Scientist: The target is phosphoribosylanthranilate isomerase from Fructilactobacillus.

Target sequence: MVKIKLCGLHTLADIDKANQVQPDFVGLVFAPSSRQVDLATARRLTQALDPTIPAVGVFVGADLKTVLAAVQAQVIQLVQYYGSLPPDLINQLHQHHVQLIQVVQTTEEIDPAADYVMFDASRGRGQAPTQFEAHHLAKTEILSGGITLTNVREAVAIVNPAVVDVSSGVETNGQKDVTKMQAPTDLVHQL

Starting minibinder sequence: FEFSSEDGPPEEAADPKEGLRRLGIPLDEDSQQLIERYNNAEPGEVFYWFFPNQDRVLRVRRR

Backbone model:
Amino acid sequence: MVKIKLCGLHTLADIDKANQVQPDFVGLVFAPSSRQVDLATARRLTQALDPTIPAVGVFVGADLKTVLAAVQAQVIQLVQYYGSLPPDLINQLHQHHVQLIQVVQTTEEIDPAADYVMFDASRGRGQAPTQFEAHHLAKTEILSGGITLTNVREAVAIVNPAVVDVSSGVETNGQKDVTKMQAPTDLVHQL
Amino acid sequence: FEFSSEDGPPEEAADPKEGLRRLGIPLDEDSQQLIERYNNAEPGEVFYWFFPNQDRVLRVRRR
């Protein structure tokens, strides 16, 4: 069964909707962003989150100390990391029983110790590619980048990922929309 | 407004709204926060911005 990640939750209302929808992962953004959370906010959100739903912390180029502060606060179970990995990051994460989602540009960048791999959609112009490509990874792939309710079935069939990150089309007027979160969750769980 | 993806060459636009339009990033409340961050940055400052609804990271330099 393919799993789904929903990202950019930053209010208690978002958490209530995630608890109803039951995605396999939720994303909390620690990097600069309109959806950024700090540690105090992340604690409040995770205290309300269904404990069966792991939280993913998203970081962009953060130093080891910054990432470990969130890990040691026990608010996240996975780290999604953009940029060159700080030395010792993977070992420290694993010592705290936290998994790494390594975001890479190419397969050659994949660290053998990474738990998941996501290909960086930053080169794209915010749209799904015209064709999805399988990477045939030894690592578990998380598929992202313009995945929507309308393209997710084809994307999963071609890529055969372990997880899809559905970020587009889950909001109405800038707020998480429970109906738009539920539909792709139900679809992905049927694949 | 100077911007790039991690592996692309830097691009320049007359203003942040034009740059975001070229990238296909909606001009909404999310992108307005980036524009405010850019306007408050020091000349020459470099920072990253994550767009959770597009799964994108943008590198920005204040001119």

All structures and binding effects here are computed rather than measured.

Do the binder mutations R22->M and R56->V together reduce binding?

Colleague: No, predicted binding holds. On the binder's fourth strand, R56 hydrogen-bonds to the backbone of target S122 and R125, while valine simply rests against target G124. Position 22, in the first helix, only grazes target R125 either way. Those hydrogen bonds appear dispensable, but with no gain the parent sequence stays.

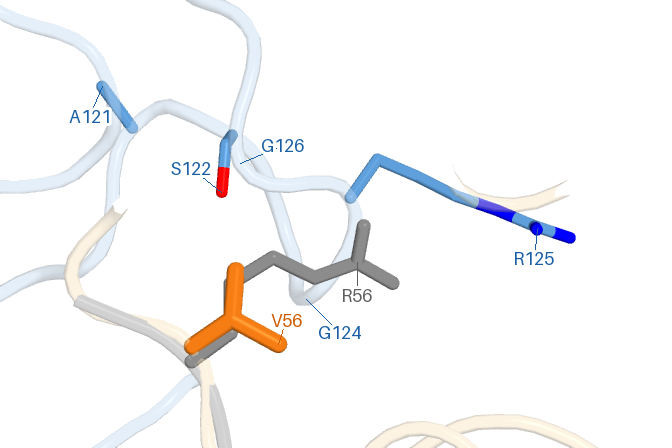
R56->V beside target S122, G124 and R125, with the old side chain gray, the new one orange and target residues blue. Throughout, dashed lines are the polar contacts of just the one model drawn; the discussion ignores those that don't recur across predictions.

Scientist: Does the mutant with E6->L and D7->N enhance binding?

Colleague: Yes, it is predicted to, and it becomes the parent sequence. In this binder loop, E6 sits near the like-charged target D120, whereas leucine lies against target Y82. N7 touches target Q105 more lightly than D7 does, and binder E11 loses its salt bridge to target R125. Trading repulsion for a hydrophobic contact plausibly helps, though neither mutation is tested alone.

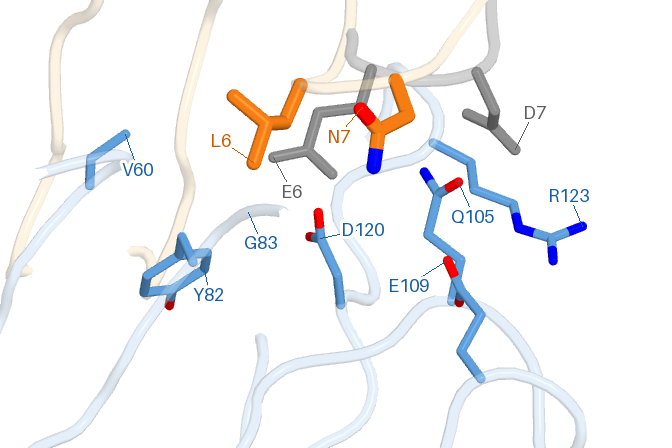
E6->L and D7->N with target Y82, Q105, E109 and D120.

Scientist: Is binding lower or higher after W49->S and P52->E?

Colleague: Far lower in the prediction, with no reliable bound arrangement. In the parent, W49 on the third strand covers target P32 and S33, and P52 in the following loop meets target R35. Losing the aromatic surface or the proline's rigidity could be responsible. The parent stays.

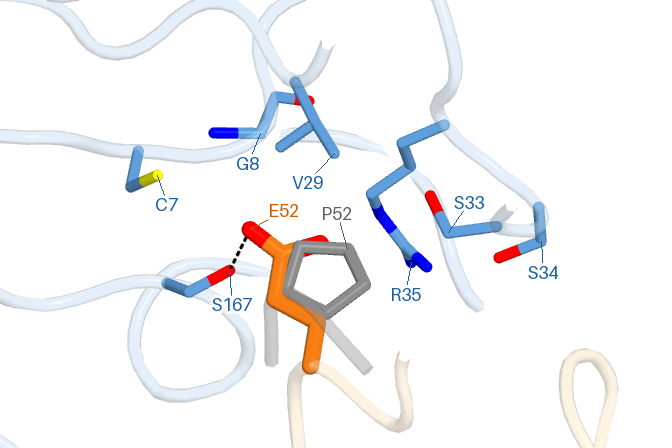
P52->E near target G8, R35 and S167.

Scientist: Do W49->V and N53->S reduce binding?

Colleague: Yes, predicted binding drops sharply, and the binder's placement is again uncertain. Valine is hydrophobic but much smaller than tryptophan. Serine shortens a loop residue that hydrogen-bonds to target S168 and E171. Either could contribute, and neither is kept.

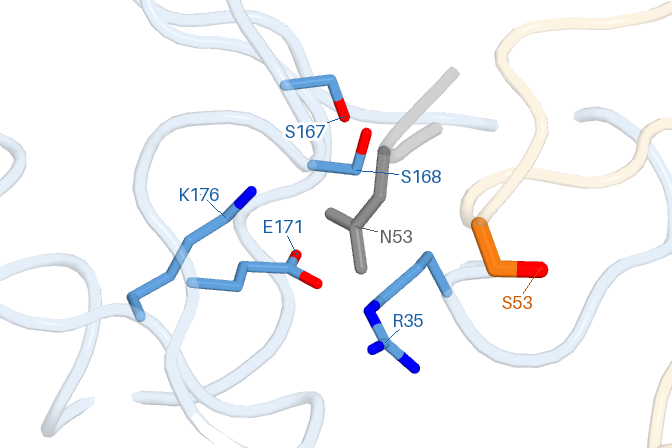
N53->S near target S168, E171 and K176.

Scientist: Does E36->R enhance binding?

Colleague: No, computed binding is essentially unaltered. Neither side chain at this position in the second helix keeps contact with the target, which probably explains why reversing the charge matters so little. The parent keeps E36.

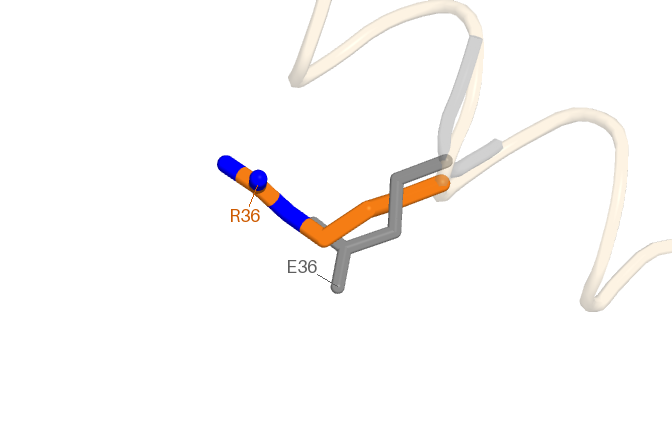
E36->R, with no target residue close enough to be drawn.

Scientist: Is binding lower or higher after Y48->D and R56->V?

Colleague: Higher, by prediction, and both enter the parent sequence. On the third strand, D48 touches target V60 as tyrosine does. V56 gives up arginine's hydrogen bond to the target R125 backbone but stays against target S122. Meanwhile, binder E11 regains its salt bridge to R125, binder L23 settles against that arginine, and binder D55 hydrogen-bonds to target S144. Less positive charge near R125 may help, but R56->V brings no gain in its earlier pairing, so the credit stays with the combination.

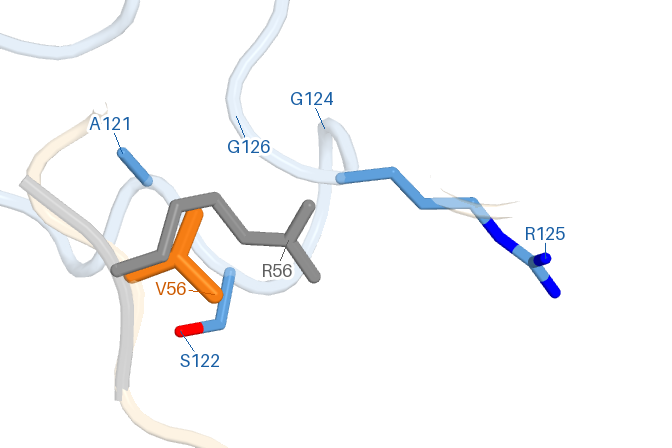
R56->V alongside target S122, R125 and G126.

Scientist: Does L23->V reduce binding?

Colleague: No, binding is expected to hold. Both side chains reach from the first helix to target R125, so a smaller hydrophobic group seems sufficient. Other contacts shift with no net benefit, and L23 stays.

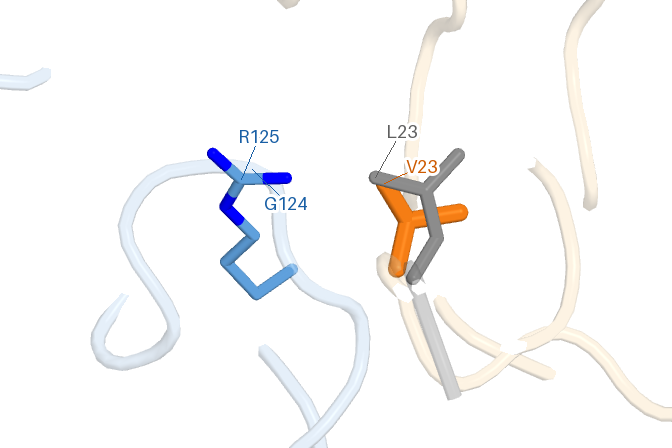
L23->V beside target G124 and R125.

Scientist: Does N53->G enhance binding?

Colleague: No, the prediction is about the same. Glycine loses the hydrogen bond to target E171 but still bonds to target S168 through its backbone, and binder D55 gains a salt bridge to target K5. The asparagine side chain therefore looks replaceable, at least by glycine. The parent retains N53.

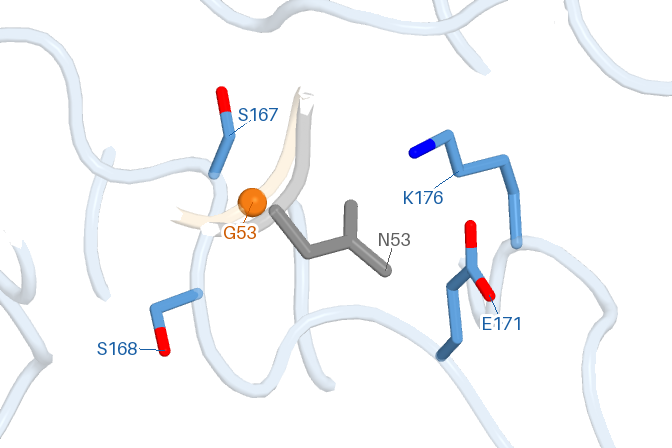
N53->G with target S167, S168, E171 and K176.

Scientist: Is binding lower or higher after Q33->V?

Colleague: Predicted binding is higher, and V33 joins the parent sequence. Both residues lean from the second helix onto target S34, and compact valine may fit there better than flexible glutamine. Binder D55 also loses an unfavorable approach to target D165, along with some packing against target S144. The contacts don't settle the cause.

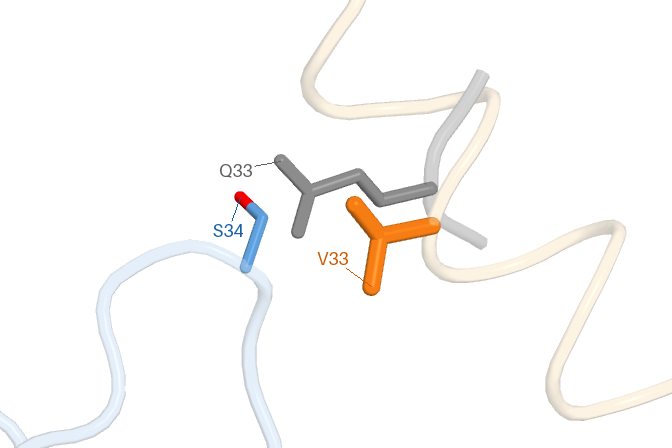
Q33->V next to target S34.

Scientist: Does W49->H reduce binding?

Colleague: Yes, greatly, according to the prediction. Histidine only skims target P32 and S33, where tryptophan makes firm contact, and binder D30 loses its salt bridge to target R35. This single mutation suggests that the site needs tryptophan's broad ring system, consistent with the serine and valine mutants. W49 stays.

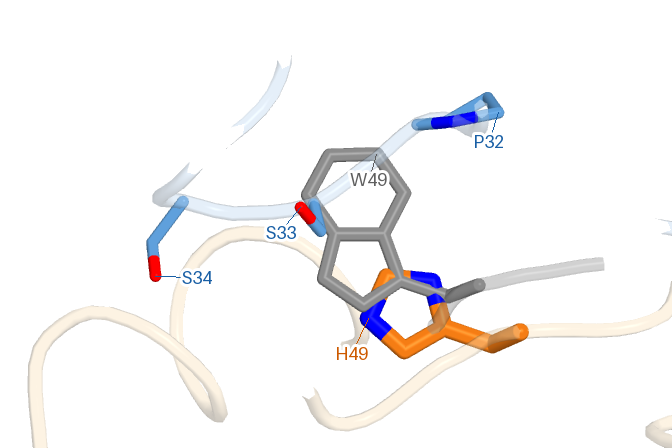
W49->H by target P32, S33 and S34.

Scientist: Does the mutant with S5->L and I25->L enhance binding?

Colleague: No, modelled binding falls, so it is set aside. Both are loop positions, and 25 stays clear of the target. Leucine at 5 leaves serine's partner, target S122, for target G124 and R125, while binder E11 and L23 lose their hold on R125. The extra bulk may displace them, though I25->L could also affect the fold.

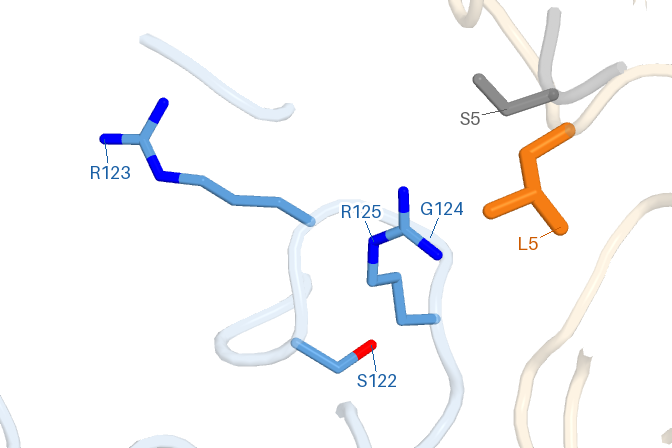
S5->L near target S122, G124 and R125.

Scientist: Is binding lower or higher after F50->W?

Colleague: Much lower, as computed. F50, on the third strand, nestles among target V29, V58 and Y82. Tryptophan keeps the backbone hydrogen bonds to target P32 and S33 and reaches target C7 and R35, but loses target V58. Binder S5 and E11 also lose their contacts. The larger ring probably seats the binder differently, and F50 stays.

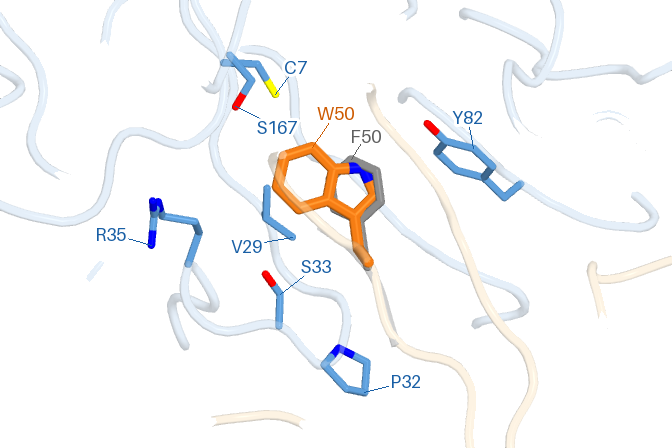
W50 in place of F50 among target C7, V29, P32, R35 and Y82.

Scientist: Do R22->K and N53->S reduce binding?

Colleague: Yes, the prediction is weaker, and the parent stands. K22 just brushes target R125. S53 keeps the backbone bond to target S168 but loses asparagine's bonds to target E171 and K176, and binder D55 loses its bonds to target Y82 and S144. Since glycine is tolerated at 53, a missing amide is an incomplete explanation. Serine may favor a different loop shape, or lysine may contribute.

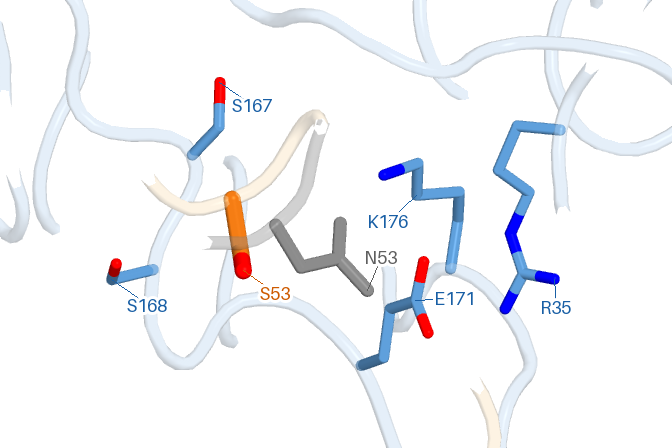
N53->S with target S168, E171 and K176.

Scientist: Does combining W49->L with N53->S enhance binding?

Colleague: No, it greatly reduces predicted binding, and neither is kept. Leucine touches target P32 but misses target S33, while serine again lacks the bonds to target E171 and K176. The drop fits the other replacements of W49, though serine may share in it.

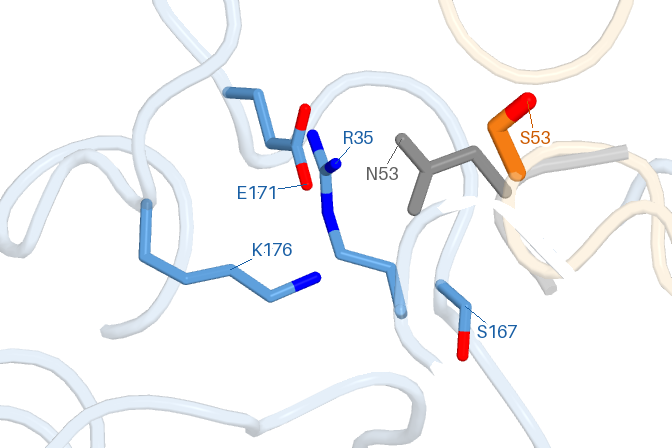
N53->S near target R35, S167, E171 and K176.

Scientist: Is binding lower or higher after D48->I?

Colleague: Far lower by prediction, and no dependable complex emerges. Isoleucine might seem a natural partner for target V60, yet it is aspartate and tyrosine that give a settled interface. The contacts don't explain this. D48 stays.

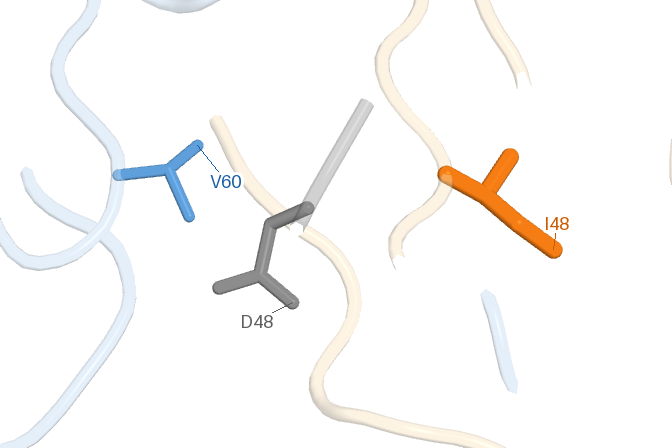
D48->I beside target V60, with the mutant laid onto the parent's pose.

Scientist: Do V33->A and N53->S reduce binding?

Colleague: Yes, they are predicted to, so the parent is retained. Alanine still touches target S34, though with less surface to offer. Serine rests against target S168 without asparagine's hydrogen bonds to S168, E171 and K176. The two effects can't be separated.

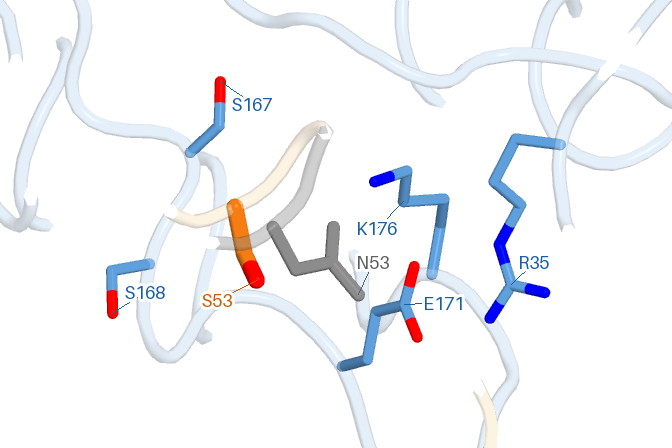
N53->S alongside target S167, S168, E171 and K176.

Scientist: Which design is best overall?

Colleague: The one carrying E6->L, D7->N, Q33->V, Y48->D and R56->V. It is predicted to bind far better than the starting design, with a confidently modelled interface.

Final sequence: FEFSSLNGPPEEAADPKEGLRRLGIPLDEDSQVLIERYNNAEPGEVFDWFFPNQDVVLRVRRR

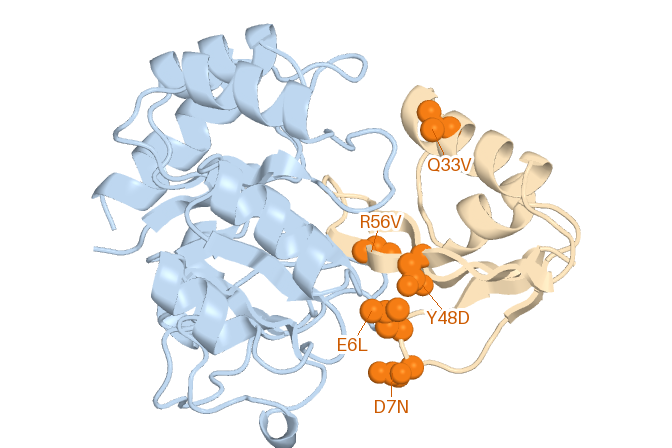
The final complex, with the target pale blue, the binder pale orange and side chains that differ from the start as orange spheres.

Scientist: What does this target want from a binder?

Colleague: The predictions favor a third strand with tryptophan at 49, covering target P32 and S33, and phenylalanine at 50, fitted among target V29, V58 and Y82. Aspartate suits position 48, and valine at 33 suits target S34. Leucine at 6, against target Y82, and valine at 56, against target S122 and R125, are favored as parts of paired mutations. Position 53 accepts asparagine or glycine, both bonding to target S168 through the backbone, and 23 accepts leucine or valine against target R125. Binder D30, P52, D55 and V57 also form part of the interface, but none is varied alone.

The predictions argue against a smaller residue at 49, tryptophan at 50 and isoleucine at 48. More tentatively, since they appear only in pairs, they discourage serine at 53, leucine at 5, glutamate at 52 and alanine at 33.